Mutating a minibinder against a Flavobacterium PrcB C-terminal domain-containing protein

The surface this binder covered was mostly loops, with a little strand, offering exposed backbone, polar side chains and a few hydrophobic ones. It belonged to a PrcB C-terminal domain-containing protein from an unclassified Flavobacterium. All structures and effects described here were computed, not measured.

Target: MKEKLIIAVVILLHFGCQKKESANNLQALNPYEIEFSLISNGNLLGNGLEDIEAGSIWITGLTEWHDLLEKMNRHNRVSDGFIEDTIDFSAYDVLASFDQIRPHTGFVVYIDKLIEEQNNRVAHIVLKENNRGFEVVSQPYYLIKIPKSSKTVMFQ

Starting binder, 90 residues: MSEEPDLDPLLQVAVQLGRAFQNNDDDLDEISRKQLESLVEALRENGSPEMRELAEQFEEAIARKDRTTAMAVMAQMIQQLRAEIEEEQQ

In silico complex, binder last:
């Protein structure tokens, strides 16, 4: 009788833990697209003066954000063209993707989707040349605002 | 939501360069000036007759140091480029 009660209590405690774990597992078993908002897309036109490497950056706070903006604005104030210039990092993060420096315009970088998975979020990066532009050195960029989460962001 | 940028990459650069030119600074730096020259030459060489006429008007305004006219013509060139891109997409 006492052993059966102990087993029942242990089962209930495990069920409670499994309930939270099961909810997380259910979300992970069914990956889904997360909506996000465009902050800006365009080109860095400073011939590399911005000193920004090609790749993607996950920005979780104001210090990182202002540091990135200072670099992006080194030659032209590109932030004057941003759809949103104030980000609430208590509720949101920023994802930034940068292409390599190109010898001409016409290249595009963007994030075509953001997928919620069990242990992470995956941002899918697209690099393409839409048409041959004109001979201006340029570095394409793409900035989005995403809901803040405890999950790690991965870039593909 | 946003999968691909809505604005054409060529148009995006033209708008950025136009904004830099319309800045209240007295003169563009050498990098920006050369970029603007490259844009105007590209639009002249590969543009419509309307765009080529605007490019000529821009270069004439620059040659006579008429910044106000040059800024107005650059805005017209950007609007013309946008219209031409939209027509091609139809």
């Amino acid at each position: 009788m006492k052993e059966k009660l102990i087993i029942a209590v242990v089962i209930l405690l495990h069920f409670g833990c499994q309930k939270k774990e099961s909810a997380n597992n259910l979300q992970a078993l069914n990956p889904y697209e997360i909506e996000f908002s465009l902050i800006s897309n365009g080109n860095l036109l400073g011939n590399g003066l911005e000193d920004i490497e090609a790749g993607s950056i996950w920005i979780t706070g104001l210090t990182e954000w202002h540091d990135l903006l200072e670099k992006m604005n080194r030659h032209n104030r590109v932030s004057d063209g941003f759809i949103e210039d104030t980000i609430d990092f208590s509720a949101y993060d920023v994802l930034a993707s940068f292409d390599q420096i190109r010898p001409h315009t016409g290249f595009v970088v963007y994030i075509d989707k953001l997928i919620e998975e069990q242990n992470n979020r995956v941002a899918h990066i697209v690099l393409k040349e839409n048409n041959r532009g004109f001979e201006v050195v340029s570095q394409p960029y793409y900035l989005i605002k995403i809901p803040k989460s405890s999950k790690t962001v991965m870039f593909q | 939501m946003s999968e691909e940028p809505d604005l054409d990459p060529l148009l995006q650069v033209a708008v950025q360069l136009g904004r830099a030119f319309q800045n209240n600074d007295d003169d563009l730096d050498e990098i920006s000036r050369k970029q603007l020259e490259s844009l105007v030459e590209a639009l002249r060489e590969n543009g419509s007759p309307e765009m080529r006429e605007l490019a000529e008007q821009f270069e004439e305004a620059i040659a006579r140091k008429d910044r106000t006219t040059a800024m107005a013509v650059m805005a017209q060139m950007i609007q013309q480029l946008r219209a031409e891109i939209e027509e091609e997409q139809q």

Each variant was built on, and compared with, the best design so far, which I call the incumbent. Mutated positions are always the binder's.

Variant 1. The mutation was A to K at position 20, in helix 1, where alanine only grazed the target's N76. It was likely a wash, and the starting design stayed. The lysine hydrogen-bonded to N76 and binder D29 bonded to target H75, but binder Q12 lost its bond to target N41, so the changes may have cancelled out.

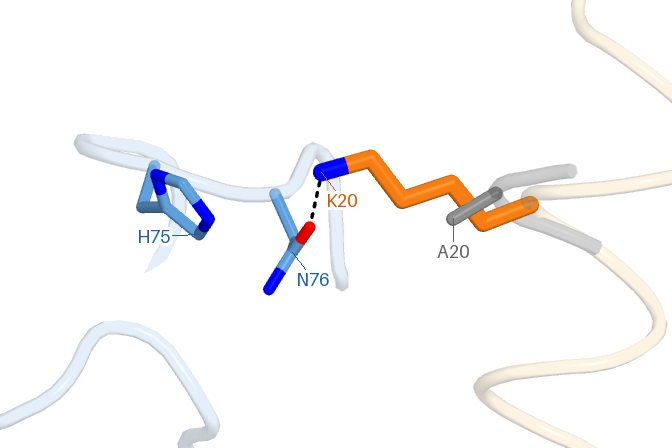
A to K at position 20 near target H75 and N76, with the old side chain gray, the new one orange and target residues blue. Dashes in these pictures mark polar contacts in a single prediction; the text follows the consensus of the predictions, so the two can differ.

Variant 2. Q to W at position 12, in helix 1, replaced a glutamine that hydrogen-bonded to target N41. With tryptophan there, predicted binding appeared sharply diminished, and the complex could not be modelled reliably. A large aromatic ring was probably a poor fit for this polar spot.

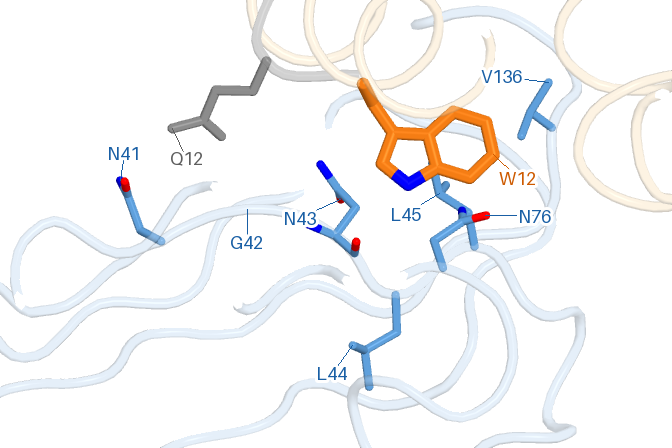
Q to W at position 12, overlaid on the earlier pose, near target N41, G42, N43 and L45.

Variant 3. Helix 1 took P to D at position 9, L to V at position 10 and Q to E at position 12. P9 had rested on target V108 and N130, L10 on F134, and Q12 had bonded to N41. The way I see it, the set was a predicted gain for binding, and it became the incumbent. The binder shifted, giving up E4's salt bridge to target K128. D9 now lay against target T105 and hydrogen-bonded to N131, V10 kept the F134 contact, and E12 sat on G42 and N43, bonding to N43's backbone and side chain. Carboxylates accept hydrogen bonds well, which may have favored the new pose, but no single mutation can take the credit.

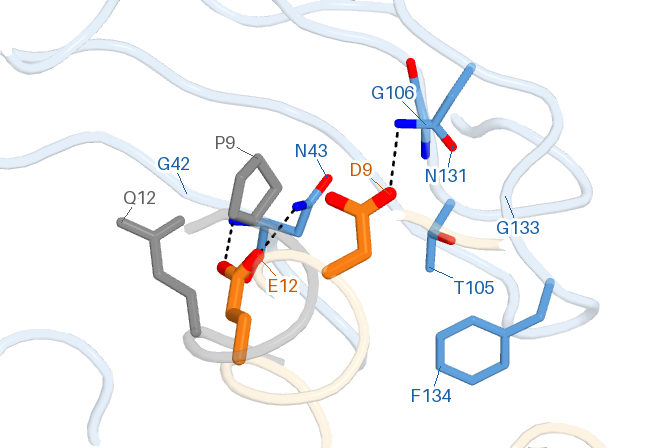
P to D at position 9 and Q to E at position 12, with the old binder overlaid on the new pose, near target G42, N43, T105 and N131.

Variant 4. A to K at position 20 came up again, now replacing an alanine with no consistent target contact. The binder bearing it outperformed the incumbent in the prediction and took its place. K20 lay against target H75 and hydrogen-bonded to its backbone, although binder D9 and Q16 lost hydrogen bonds. I suspect the shifted pose let the long amine side chain reach a partner it had missed in variant 1.

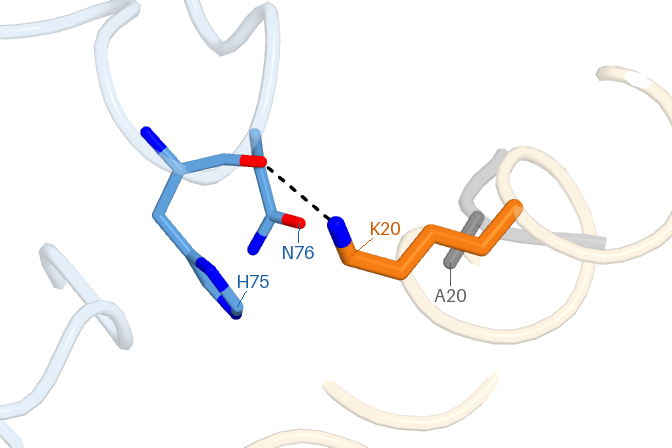
A to K at position 20 beside target H75 and N76.

Variant 5. This combined E to N at position 12, D to H at position 29 and Q to M at position 35. E12 had bonded to target N43, and the loop residue D29 had brushed H75. Q35, in helix 2, had bonded to the backbone of target L45 while touching V136. The combination was likely a major setback, and no trustworthy complex emerged. Methionine cannot replace the amide's hydrogen bond, and asparagine is shorter than glutamate and uncharged, so there were several plausible causes.

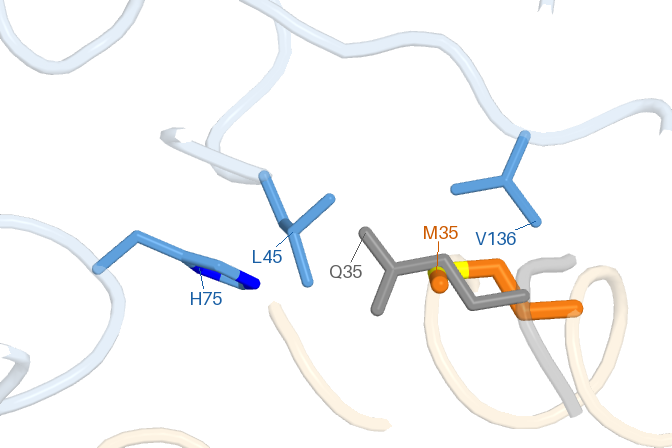
Q to M at position 35, overlaid on the earlier pose, near target L45, H75 and V136.

Variant 6. The mutations were M to I at position 1, D to K at position 29 and L to A at position 39, in helix 2. The old residues had only lightly touched target N130, H75 and F134, respectively. In their replacements' presence, predicted binding appeared greatly diminished, with no dependable placement of the binder. Such light contacts hardly explained that, though the charge reversal or the loss of leucine's bulk might have mattered.

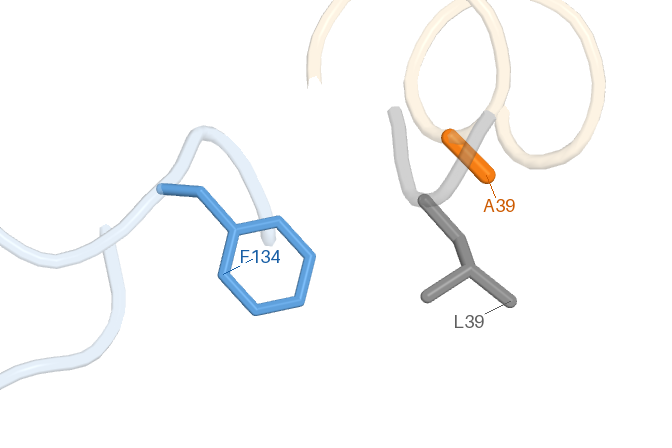
L to A at position 39, overlaid on the earlier pose, near target F134.

Variant 7. Here came E to R at position 12, Q to M at position 16 and Q to M at position 35. E12 and Q35 had bonded to target N43 and L45, and Q16, in helix 1, had rested on L45 and N76. I read this as a heavy predicted loss for binding, and the binder's position was left uncertain. As in variant 5, positions 12 and 35 changed together, so lost hydrogen bonding was a reasonable suspect but could not be pinned on either.

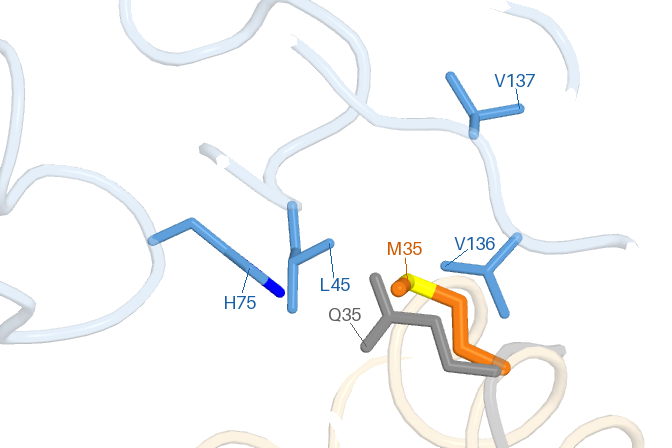
Q to M at position 35, overlaid on the earlier pose, near target L45, V136 and V137.

Variant 8. Q to A at position 22 trimmed a helix 1 residue that had no regular contact with the target. The modelled binder bearing it underperformed the incumbent by a wide margin and gave no convincing complex. The contacts did not explain this. The glutamine may have supported the binder's own structure, but that is a guess.

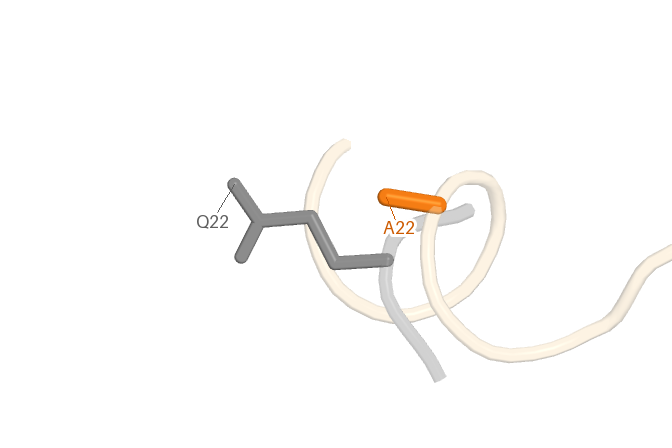
Q to A at position 22, overlaid on the earlier pose, with no target residue close enough to draw.

Variant 9. D to S at position 29 changed the loop aspartate that skimmed target H75. It was likely a setback. The serine made no lasting target contact, while binder K20 picked up a bond to target N76. Even a loosely placed carboxylate may have suited the histidine better than a short, neutral hydroxyl.

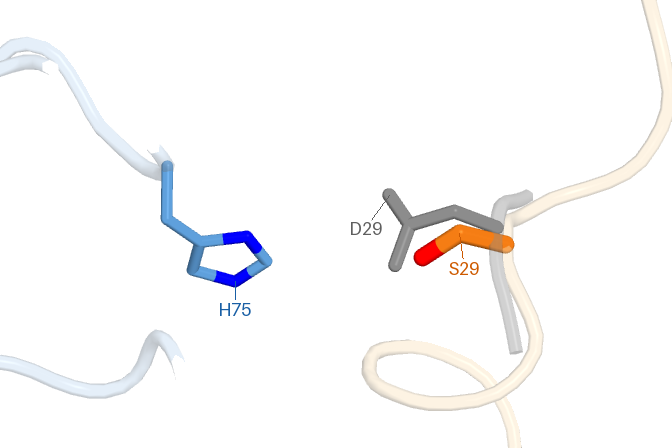
D to S at position 29 near target H75.

Variant 10. K to L at position 20 replaced the lysine that lay on target H75 and bonded to its backbone. With leucine present, computed binding appeared much diminished. Leucine still touched H75 and also reached N76, but its side chain cannot donate a hydrogen bond. Together with variant 4, that suggested this polar patch rewarded the amine more than simple packing.

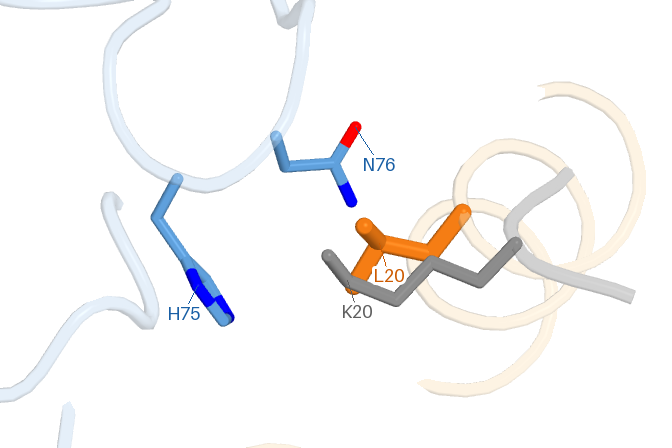
K to L at position 20 beside target H75 and N76.

Variant 11. This one carried E to H at position 12, S to R at position 38 and L to W at position 39. E12 had bonded to target N43. In helix 2, S38 had bonded to the backbone of target E135 and L39 had just reached F134. To my eye, it was a large predicted loss for binding, with no credible arrangement of the two proteins. Added bulk in helix 2 or removal of the glutamate could have been responsible.

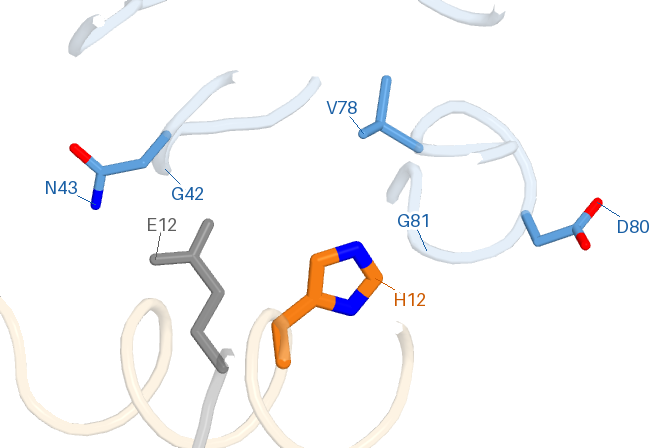
E to H at position 12, overlaid on the earlier pose, near target G42, N43 and D80.

Variant 12. P to Q at position 5 altered the N-terminal loop, where proline sat against target G133 and F134. The binder bearing glutamine was predicted to underperform the incumbent. The new side chain only brushed those residues, probably because a flexible, polar group makes a poorer cover for an aromatic ring.

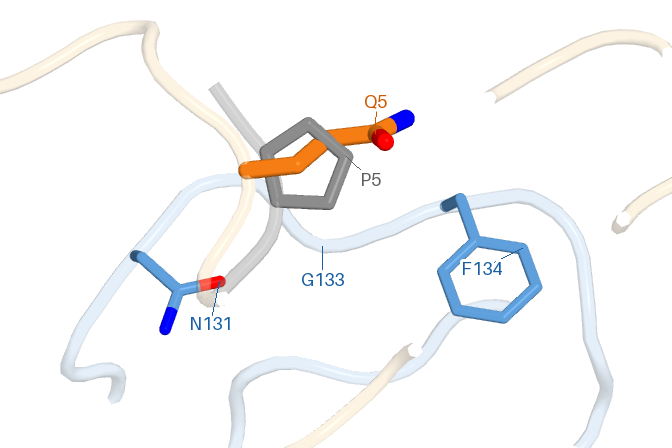
P to Q at position 5 near target G133 and F134.

Variant 13. P to V at position 5 replaced the same proline on target G133 and F134. This was likely a wash, so the incumbent kept its proline. Valine still packed against F134, suggesting that compact, nonpolar shape mattered more here than proline's rigid backbone.

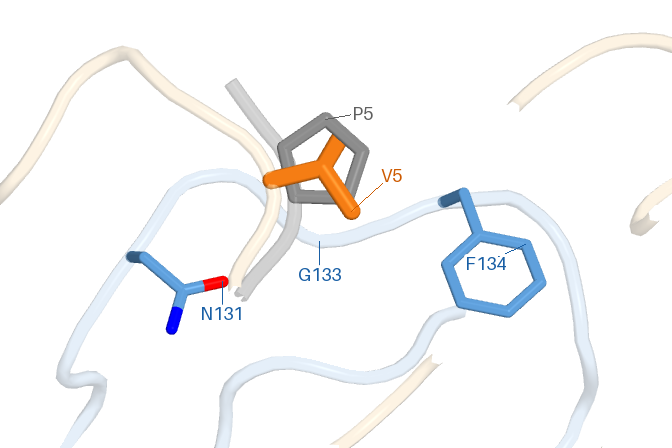
P to V at position 5 near target G133 and F134.

Variant 14. The mutations were V to F at position 13, S to Y at position 38 and A to L at position 42. V13, in helix 1, had touched target L45 and F134, S38 had bonded to E135's backbone, and A42, in helix 2, had touched F134. With all three present, modelled binding appeared strongly diminished. The new residues kept those contacts, F13 added target V136, and Y38 spread over F134, E135 and V136. However, binder P5 came off target G133 and F134, and D9 came off T105. The combined bulk may have crowded out the binder's N-terminal end.

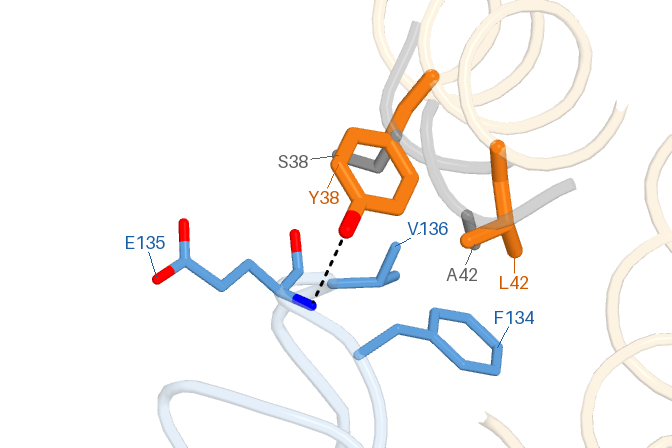
S to Y at position 38 and A to L at position 42 beside target F134, E135 and V136.

Variant 15. Q to N at position 35 shortened the amide that bonded to target L45's backbone and touched V136. The way I see it, this was a predicted gain for binding, and it became the incumbent. Asparagine kept both interactions, while binder V13 reached target V136, I31 reached G46, and M1 reached R132. Keeping the bond with one fewer methylene presumably let the surfaces settle closer.

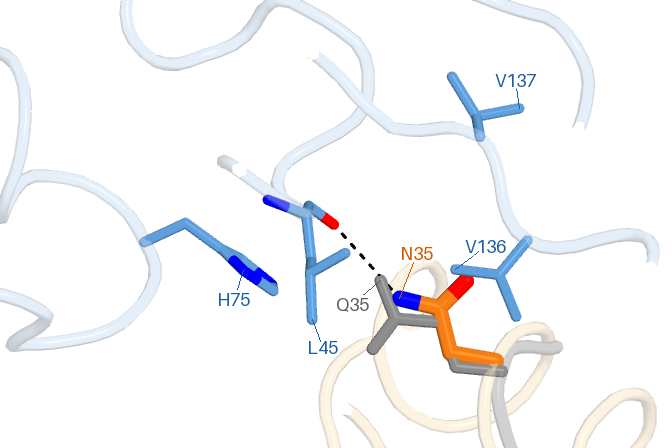
Q to N at position 35 near target L45, H75 and V136.

Variant 16. N to R at position 23 changed a helix 1 residue without a stable target contact. In the prediction, the binder bearing it performed like the incumbent, and the mutation was not kept. The arginine came close to target R77, a like charge, and binder M1 lost target R132, while K20 gained a bond to N76. Any repulsion was apparently small or offset.

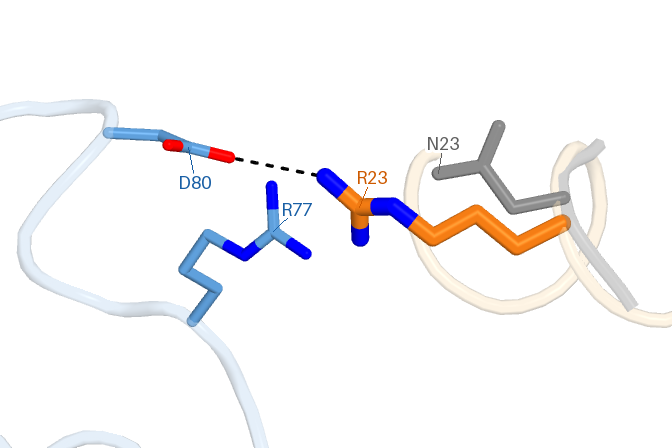
N to R at position 23 near target R77 and D80.

Variant 17. Helix 1 took D to Y at position 9, Q to K at position 16 and K to Q at position 20. D9 had touched target T105 and bonded to G106's backbone, Q16 had rested on L45 and N76, and K20 had bonded to H75's backbone and side chain. The set was likely a severe setback. The pose moved: Y9 touched T105 and G106 without the hydrogen bond, K16 kept only L45, and Q20 scarcely reached N76. Binder M1 also left target E129, N131 and R132. Losing polar anchors at both ends of the helix was a plausible cause.

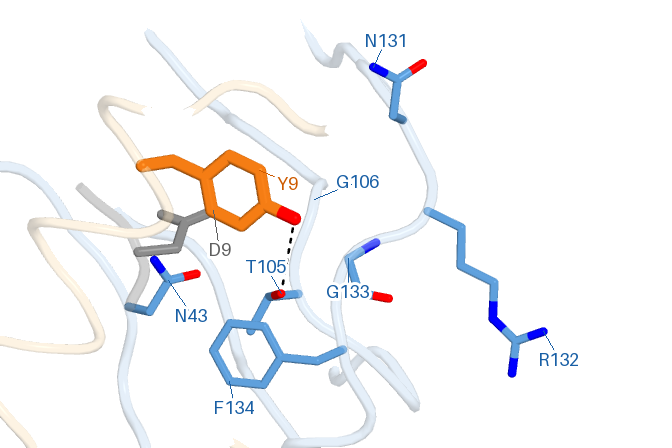
D to Y at position 9 near target T105, G106 and F134.

Variant 18. E to D at position 3 shortened an N-terminal loop residue that made glancing contact with target R132. With aspartate there, predicted binding appeared unaffected, and the mutation was dropped. D3 did form a salt bridge with R132, but such pairs often add little when exposed to water, which may have applied here.

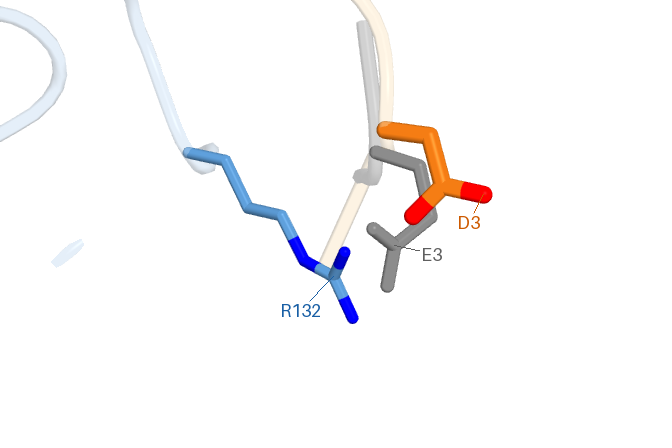
E to D at position 3 beside target R132.

The best design was variant 15, predicted to bind far better than the start, with a confidently modelled interface. It carried P to D at position 9, L to V at 10, Q to E at 12, A to K at 20 and Q to N at 35.

Final binder: MSEEPDLDDVLEVAVQLGRKFQNNDDDLDEISRKNLESLVEALRENGSPEMRELAEQFEEAIARKDRTTAMAVMAQMIQQLRAEIEEEQQ

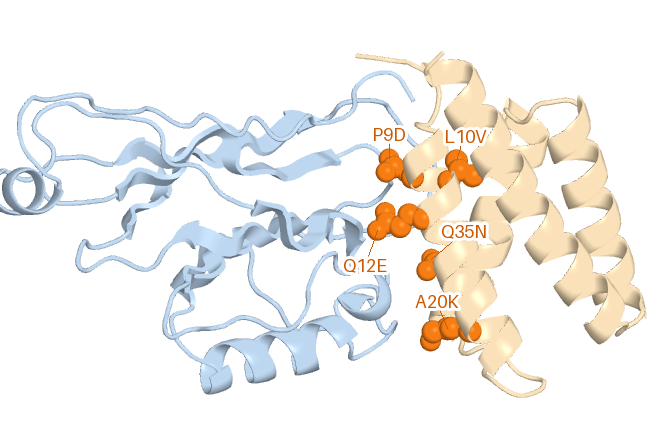
The whole final complex, with the target pale blue, the binder pale orange and side chains that differ from the start as orange spheres.

For this target, the predictions favored modest nonpolar side chains around its F134, L45 and V136: binder P or V at position 5, V10, V13, L39 and A42. Around that patch they favored well-placed hydrogen bonds, most clearly from binder K20 to target H75 and from the short amide N35 to L45's backbone. Binder D29 was preferred over serine near H75. The best design also used D9 against target G106, E12 against N43 and S38 against E135, though none of those was tested alone.

The predictions disfavored tryptophan at position 12, leucine at 20, glutamine at 5, alanine at the non-contacting position 22, and enlarging 13, 38 and 42 together. Extra packing or a new salt bridge did not by itself improve predicted binding.